# Nanobody variants against a clostridial pyridoxal phosphate homeostasis protein

The target is pyridoxal phosphate homeostasis protein from Clostridia: MRERLATVRQRIGQAALQAGRQPGEITLIGVSKFFTAEKAIAAVNLGLADLGENRVQEMLPKIEQLARLDLHPRWHLIGTLQKNKVRQVIGRVHLIHSADSMALLAEINQRSIMAGLVSEVLIQVNTAGEITKHGFEPEQLADAVEQVLQMPGILLRGLMTMAPLLENPDETLPIFSQTRELFCQISKHVAQHPDFNVLSMGMSHDYLQAIRCGATHVRIGTAIFGPRL

Starting nanobody (VHH), numbered sequentially along the chain: EVQLVESGGGVVQPGGSLRLSCAASGFFVLLRFMYWYRQAAGIERELIARISYDDSTDYVDSVKGRFTISRDNSENTMYLQMNSLRAEDTGLYYCAKANSLSPSRDPDIWGQGTLVTVSS

The two are predicted to dock like this:
Amino acid sequence: MRERLATVRQRIGQAALQAGRQPGEITLIGVSKFFTAEKAIAAVNLGLADLGENRVQEMLPKIEQLARLDLHPRWHLIGTLQKNKVRQVIGRVHLIHSADSMALLAEINQRSIMAGLVSEVLIQVNTAGEITKHGFEPEQLADAVEQVLQMPGILLRGLMTMAPLLENPDETLPIFSQTRELFCQISKHVAQHPDFNVLSMGMSHDYLQAIRCGATHVRIGTAIFGPRL
Amino acid sequence: EVQLVESGGGVVQPGGSLRLSCAASGFFVLLRFMYWYRQAAGIERELIARISYDDSTDYVDSVKGRFTISRDNSENTMYLQMNSLRAEDTGLYYCAKANSLSPSRDPDIWGQGTLVTVSS
């Protein structure tokens, strides 16, 4: 694990420098889905500060197990969040990446207000087009952002997108470039909200391309944790 | 407060030009579907021009090639440039904002209208 994590960090740093960026601009999220809590503990002890999980039922036991060892990484929910699971997540995660409907945002807002807290959220945008159906369409984004900014239970931190797995990862560049453009346009118009500063895109196959297009957070699994054997 | 305010209407001769403005407050014009509608006396409002979130534009056939919808994000304002005006262009002109979260993209915010009169 130590060597895998060092290799990933080196590649992130090189890609950042080649894009005229500082390596420290990019947050590495270790995707611990389908790995044991023991592997998550090992990664955190090696200095990985951020962990990502797809499913609430897998994430919550891992949060508890690491907390018993006084380990407190920043937990990210990066997979589809069903409305009926929102109550279990509120107050337990650092950042929700996967807000893909107004109904989900409204539920997060309501549950956060009821719990007396503010949830940090990214809006998931579908810039992959017909290849995937997850996220807000680009044409919906201005209305969604404007409504979310009126939600006292939510702190809007930025955008997330997912590219499909493509044989040539350079084919993801148009998707990431479009997402970067949307992010920049919204940032200019919500400049009074300095916390709108997260662009979560790029996974194990395409994070180098995402970094070239301005990703601030990349989500990497097997390249850190190895095979699940 | 969310509102749209049209201006730039007036009286013009056939073949003349006018530029209508639609100033937005309480929301941004950027990344939105926005519309111009026209209402002649005794007729329902008709959609005549649309600007999409990506600045692509669509027009009804009766104004295509004569009218141009645009927006200026720094002034938070939408425009309708109307050239080669005809008597049948006379009417009350409304700007509107789409509800892009609705599948129909129906207008949810309207301006008060500005009157355009094309007469010799």
């Amino acid at each position: 694990m130590r060597e895998r994590l060092a290799t990933v960090r080196q590649r992130i740093g090189q890609a950042a420098l080649q894009a005229g960026r500082q390596p420290g601009e990019i947050t590495l999220i270790g995707v611990s889905k389908f790995f044991t809590a023991e592997k998550a503990i090992a990664a955190v002890n090696l200095g990985l500060a951020d962990l990502g999980e797809n499913r609430v039922q897998e994430m919550l036991p891992k949060i508890e197990q690491l907390a018993r060892l006084d380990l407190h990484p920043r937990w990210h929910l990066i997979g589809t969040l069903q409305k009926n699971k929102v109550r279990q997540v509120i107050g337990r995660v650092h950042l929700i990446h996967s807000a893909d409907s107004m109904a989900l945002l409204a539920e997060i807002n309501q549950r956060s207000i009821m719990a007396g807290l503010v949830s940090e959220v990214l809006i998931q945008v579908n810039t992959a087009g017909e290849i995937t159906k997850h996220g807000f369409e680009p044409e919906q984004l201005a209305d969604a952002v404007e409504q979310v900014l009126q939600m006292p239970g939510i702190l809007l931190r930025g955008l997330m997108t997912m590219a499909p797995l493509l044989e040539n990862p350079d084919e993801t560049l148009p998707i990431f470039s479009q997402t970067r453009e949307l992010f920049c346009q919204i940032s200019k118009h919500v400049a009074q909200h300095p916390d709108f500063n997260v662009l979560s895109m790029g996974m194990s196959h395409d994070y180098l391309q995402a970094i070239r297009c301005g990703a601030t957070h990349v989500r990497i699994g097997t390249a850190i944790f190895g095979p699940r054997l | 407060e969310v509102q749209l305010v049209e201006s730039g209407g007036g009286v013009v001769q056939p073949g003349g030009s006018l530029r209508l403005s639609c100033a937005a407050s309480g929301f941004f014009v950027l990344l939105r579907f926005m519309y111009w509608y026209r209402q002649a006396a005794g007729i329902e409002r008709e959609l005549i021009a649309r600007i999409s979130y990506d600045d692509s534009t669509d027009y009804v056939d009766s104004v295509k090639g004569r009218f141009t919808i645009s927006r200026d994000n720094s002034e938070n304002t939408m425009y309708l440039q109307m050239n080669s005006l005809r008597a049948e262009d006379t009417g009350l002109y409304y700007c509107a904002k789409a509800n892009s979260l609705s599948p129909s993209r129906d207008p949810d915010i309207w301006g008060q209208g500005t009157l355009v009169t094309v007469s010799s």

All structures and outcomes here come from computed models of the complex and comparisons between them, not from measurements.

## 1. L30I, R32N, S100N, R105T

Together, L30I, R32N, S100N and R105T seem to diminish predicted affinity sharply. In the starting binder, Arg32 forms salt bridges with target Asp143 and Glu146, Arg105 pairs with target Glu139, and Ser100 hydrogen-bonds to Asp143 and the Glu139 backbone. Binder Leu30 rests against target Gln185 and His189. The mutant cannot be placed reliably. Removing positive charges from an acidic contact surface is a plausible cause, though no replacement is isolated. The starting design stays.

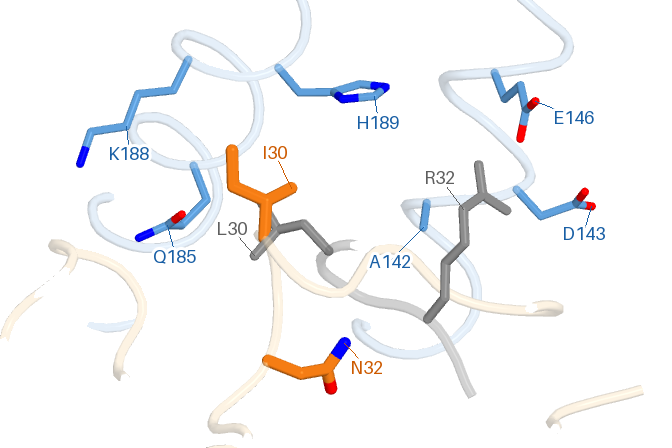
L30I and R32N near target Asp143, Glu146, Gln185 and His189, with old side chains gray, new ones orange and target residues blue. The close-ups each come from a single predicted structure, whose polar contacts are dashed; the description keeps to bonds found in a majority of the models.

## 2. R32N, Y53K

R32N with Y53K likely disfavors complex formation, by a large predicted margin. Binder Tyr53, in CDR2, lies against target Pro138 and Glu139, whereas the mutant has no dependable binding pose. Asparagine cannot keep the salt bridges of binder Arg32, and lysine lacks the flat ring that suits a proline surface. Either loss could matter, and neither replacement is kept.

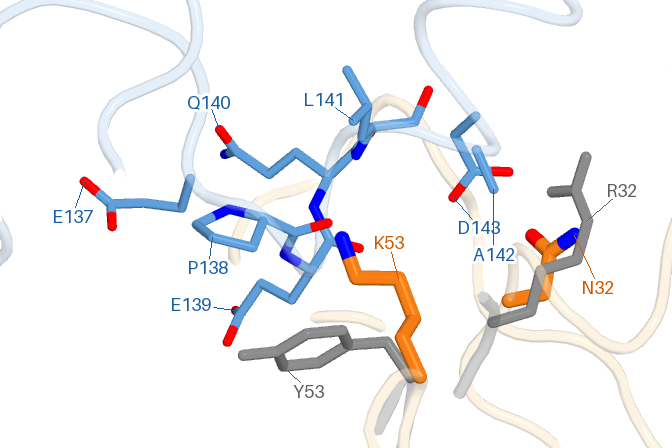
Y53K and R32N, laid onto the earlier design's pose, near target Pro138, Glu139, Ala142 and Asp143.

## 3. F33K, S100Q

The predicted outcome of F33K with S100Q is a less stable complex. Binder Phe33 originally contacts target Glu139, next to the hydrogen bonds made by binder Ser100 in CDR3. Glutamine may be too long to reproduce serine's close fit, but the mutant's placement is too uncertain to confirm this. Both replacements are dropped.

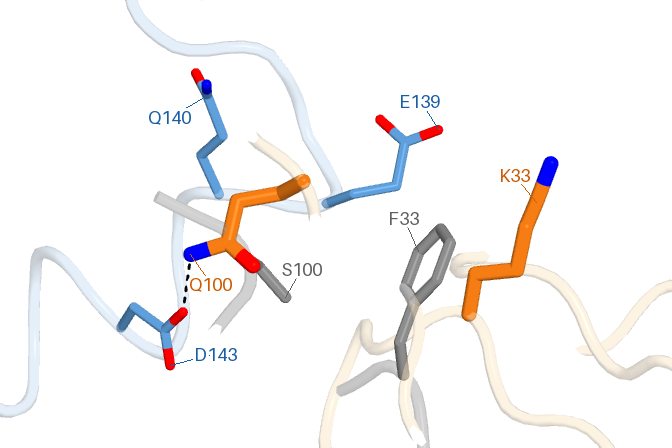
S100Q and F33K beside target Glu139, Gln140 and Asp143.

## 4. L30W, F33M, A98S, L101Y

Combining L30W, F33M, A98S and L101Y seems to diminish modelled affinity greatly. Before the change, binder Leu101 sits among target Met102, Phe136, Gln140 and Asp143, while binder Ala98 only grazes Asp143. No trustworthy pose emerges afterward. Tyrosine might crowd the leucine's site, although the CDR1 replacements also alter residues that touch the target. The starting design remains the best design so far.

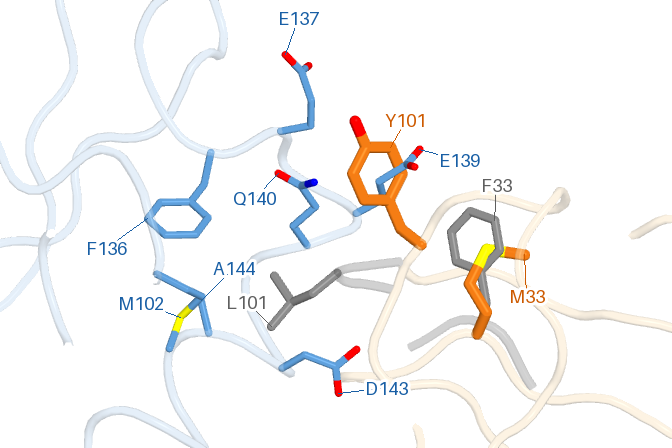
L101Y and F33M, overlaid on the earlier design's pose, near target Met102, Phe136, Glu139 and Gln140.

## 5. F28S

F28S likely leaves predicted complex formation about the same. Binder Phe28, in CDR1, leans on target His189. Ser28 still touches that histidine, hydrogen-bonds to it, and bonds through its backbone to target Glu146. These polar contacts may offset the lost ring. The replacement is not adopted here.

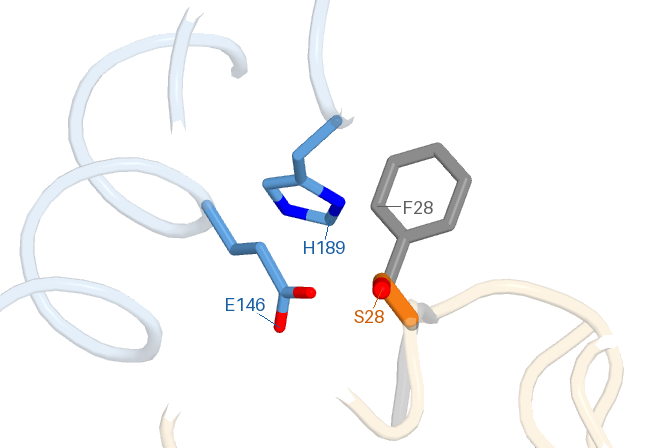
F28S beside target Glu146 and His189.

## 6. A98R

The computed outcome of A98R is a much more stable complex. Alanine and arginine alike only brush target Asp143 from this CDR3 position. Elsewhere, binder Phe28 gains contact with target Val190 and binder Ser100 with target Gln140, while binder Arg105 loses its salt bridge to target Glu139. Direct contacts do not explain the gain; arginine may complement the acidic surface from a distance or reshape the loop. This mutant becomes the best design so far.

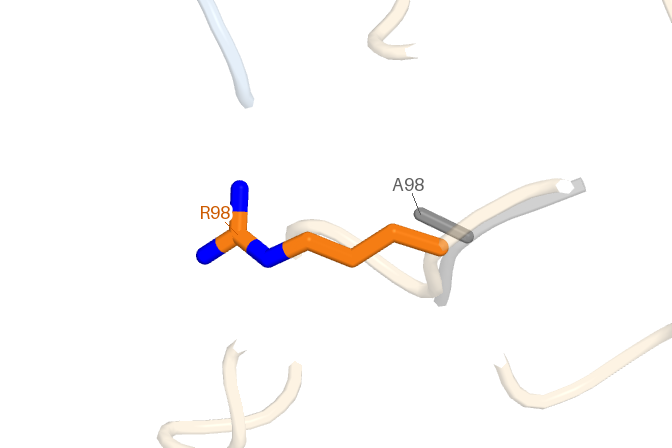
A98R, with no target residue close enough to be drawn.

## 7. N99D, L101V

N99D with L101V seems to diminish predicted affinity severely. Binder Asn99 lies at the edge of target Asp143, and binder Leu101 reaches target Met102 and Phe136. The mutant yields no reliable pose. Aspartate could repel Asp143, and the shorter valine could fall short of the hydrophobic patch. The A98R design stays.

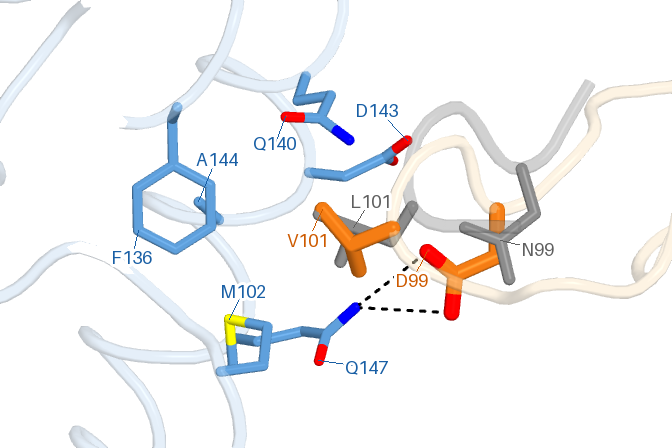
L101V and N99D near target Met102, Phe136, Gln140 and Asp143.

## 8. F28S, L30F

F28S with L30F likely leaves complex formation essentially unaffected in the model. Binder Ser28 trades packing against target Glu146 and Val190 for side-chain hydrogen bonds to Glu146 and His189. Binder Phe30 keeps the leucine's contact with His189 and meets target Ala142 and Ile186 instead of Gln185. Binder Tyr53 also gains a hydrogen bond to target Gln178. This rearrangement brings no clear benefit and is not kept.

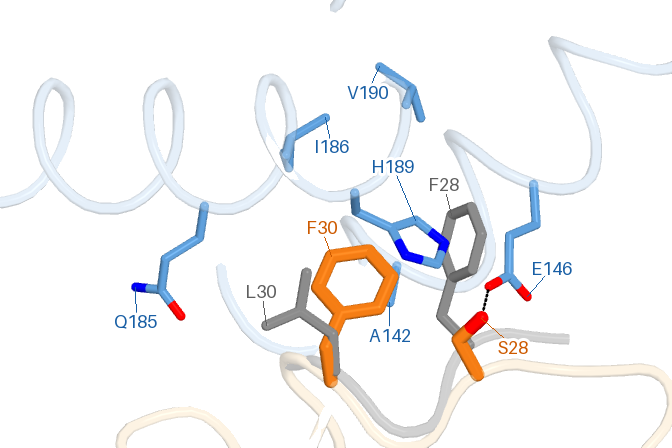
L30F and F28S near target Ala142, Glu146, Ile186 and His189.

## 9. R32K, M34L

R32K with M34L is predicted to stabilize the complex. Binder Lys32 preserves the arginine's salt bridges to target Asp143 and Glu146 and its contact with Ala142, and also packs against Asp143. Binder position 34 has no steady target contact with either residue, so any effect there is probably indirect. The two contributions cannot be separated, and both replacements are carried forward.

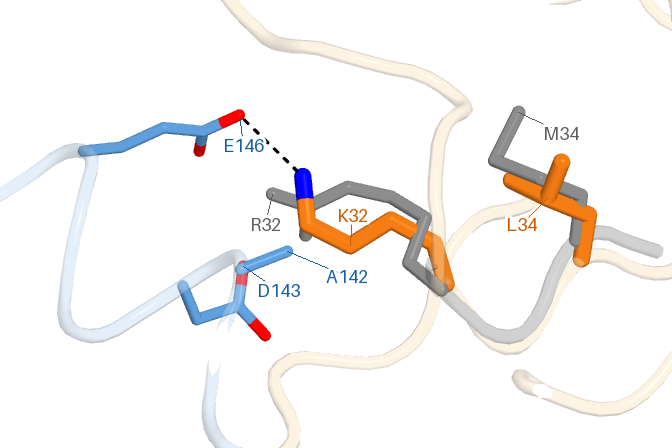
R32K and M34L with target Ala142, Asp143 and Glu146.

## 10. Y53K, N99K

Y53K with N99K seems to diminish computed affinity greatly. The binder gives up the Tyr53 ring that covers target Pro138 and Glu139, along with Asn99 near target Asp143, and its position becomes uncertain. Adding positive charge near acidic residues is apparently not sufficient in itself. Neither replacement is retained.

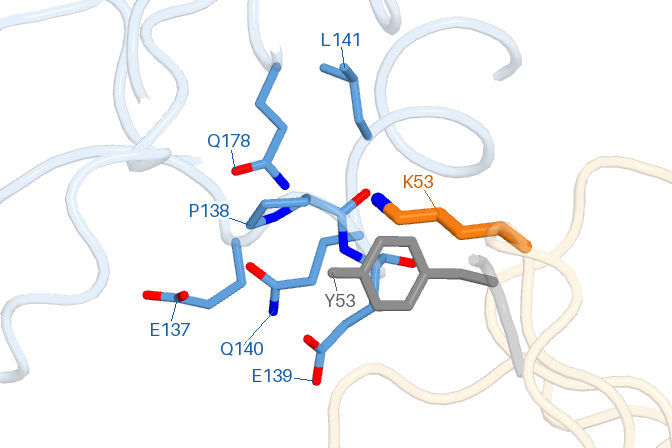
Y53K, superimposed on the earlier design's pose, near target Pro138, Glu139 and Gln178.

## 11. F28S, L30F, F33N, Y53W

The set F28S, L30F, F33N and Y53W likely has little effect on predicted complex formation. Binder Trp53 retains target Pro138 and Glu139 and adds Leu182, binder Phe30 adds target Ile186, and binder Asn33 hydrogen-bonds to Glu139 where phenylalanine packed. However, binder Leu31 loses Leu182 and Ile186, and binder Ser28 keeps only the backbone bond to target Glu146. The larger rings may simply take over surface that Leu31 covered. The best design so far is unchanged.

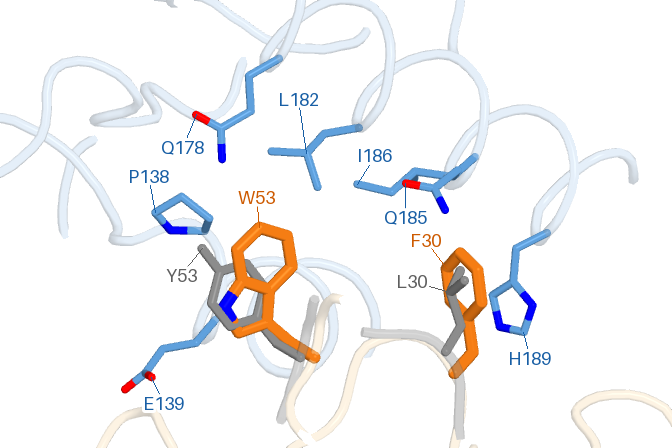
L30F and Y53W near target Pro138, Leu182, Ile186 and His189.

## 12. F28L, S100L

The modelled outcome of F28L with S100L is a destabilized complex. Binder Leu100 touches target Glu139 and Gln140 and keeps a backbone bond to Asp143, but serine's side-chain hydrogen bonds disappear. Binder Leu28 holds only target His189, losing Glu146 and Val190, and binder Lys32 loses its salt bridge to Asp143. A weaker polar network around Asp143 is a reasonable explanation. The pair is discarded.

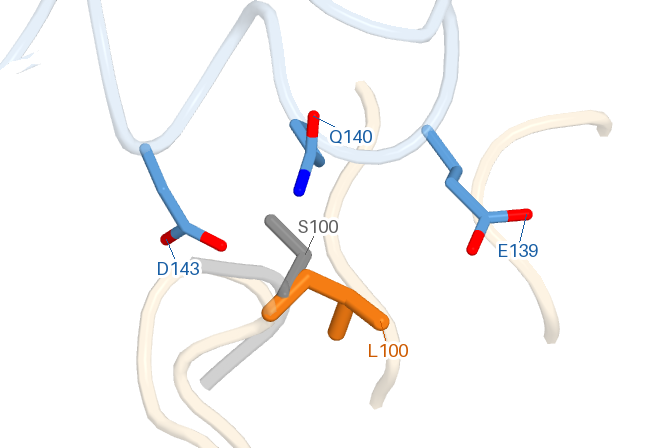
S100L beside target Glu139, Gln140 and Asp143.

## 13. F27Y, F28S, L30I, F33E

Together, F27Y, F28S, L30I and F33E seem to enhance predicted affinity. These CDR1 residues now touch the target less: Tyr27 and Ser28 only skim it, Ile30 keeps target His189 but loses Gln185, and Glu33 has no steady contact. Meanwhile, binder Leu31 picks up Gln185, and binder Tyr53 reaches target Leu182 and hydrogen-bonds to Gln178. Binder Lys97 loses its salt bridge to target Asp143. The benefit may come from better seating of neighboring residues, but no single replacement can be credited. All four are carried forward.

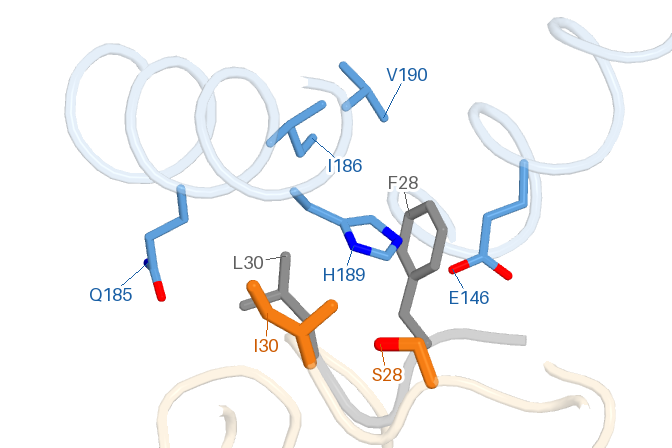
L30I and F28S near target Glu146, Gln185, His189 and Val190.

## 14. Y27F, K32R, S104D, R105G

The combination Y27F, K32R, S104D and R105G likely disfavors complex formation, with a large predicted loss. Binder Arg32 keeps the salt bridges but no longer packs against target Asp143, and binder Leu101 loses target Gln147. Binder position 27 stays peripheral, and positions 104 and 105 have no steady contact before or after. These modest shifts hardly explain the drop; a more negative CDR3 may suit the acidic surface poorly. The mutant is set aside.

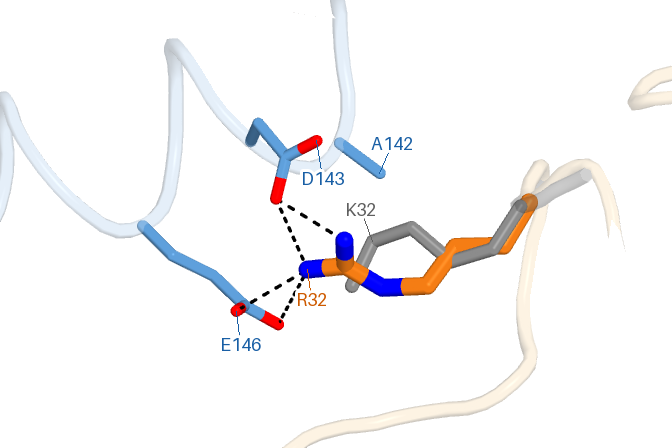
K32R beside target Ala142, Asp143 and Glu146.

## 15. Y53K

Y53K alone is predicted to destabilize the complex strongly. Binder Tyr53 lies against target Pro138, Glu139 and Leu182 and hydrogen-bonds to Gln178, while the lysine mutant cannot be positioned with confidence. A flexible, charged chain probably cannot replace the ring on this partly hydrophobic surface, which also fits mutants 2 and 10 and the tolerated tryptophan in mutant 11. Tyr53 stays.

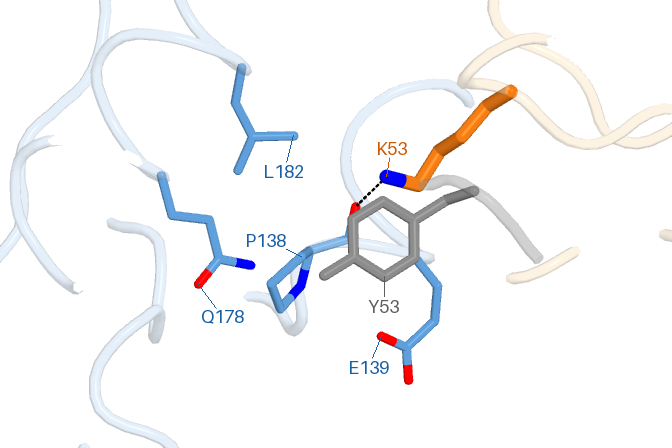
Y53K near target Pro138, Glu139, Gln178 and Leu182.

## 16. Y27L

Y27L seems to diminish predicted affinity. Binder Tyr27 makes glancing contact with target Asp143, and Leu27 does the same with target Glu146. Binder Lys97 regains its salt bridge to Asp143, as it does in mutant 14, so the contacts do not account for the loss. Tyrosine may help shape CDR1, and it is retained.

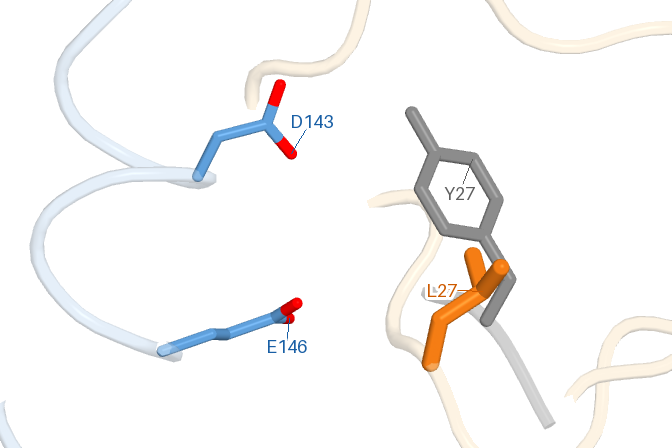
Y27L near target Asp143 and Glu146.

## The best design and what the target favors

Mutant 13 is the best overall and is predicted to bind far better than the start. It carries F27Y, F28S, L30I, R32K, F33E, M34L and A98R.

Final sequence: EVQLVESGGGVVQPGGSLRLSCAASGYSVILKELYWYRQAAGIERELIARISYDDSTDYVDSVKGRFTISRDNSENTMYLQMNSLRAEDTGLYYCAKRNSLSPSRDPDIWGQGTLVTVSS

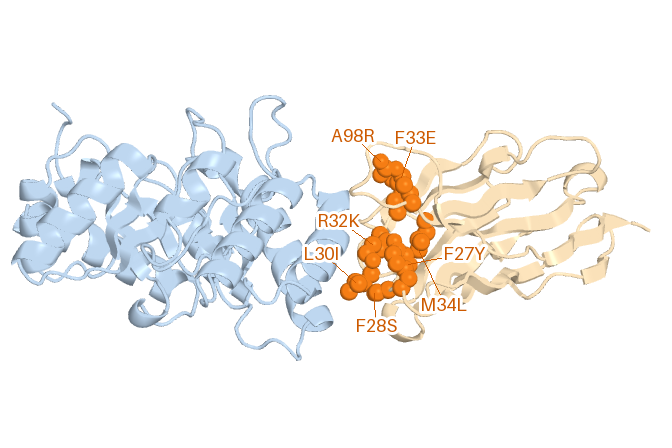
The final complex, with the target pale blue, the binder pale orange and side chains that differ from the start as orange spheres.

In the confidently modelled final interface, binder positions 30 to 32, 53, 100 and 101 engage a mostly helical surface. At its acidic center, the predictions favor a positive side chain at binder position 32, lysine in the best design, facing target Asp143 and Glu146. They also favor a small hydrogen-bonding residue, binder Ser100, against Asp143 and the Glu139 backbone.

Around that center, they favor an aromatic ring at binder position 53, over target Pro138 and Leu182, and aliphatic side chains elsewhere. Binder Leu101 covers target Met102 and Phe136, binder Leu31 covers target Leu182 and Ile186, and binder Ile30 meets target His189. Binder Arg98 and Tyr27 are favored despite little direct contact, while positions 28, 30 and 33 tolerate some variety.

The predictions argue most clearly against lysine at binder position 53, and also against leucine at 27. On the evidence of combined replacements only, they disfavor removing the charge at 32, enlarging Ser100, replacing Leu101 with valine or tyrosine, and making CDR3 more acidic.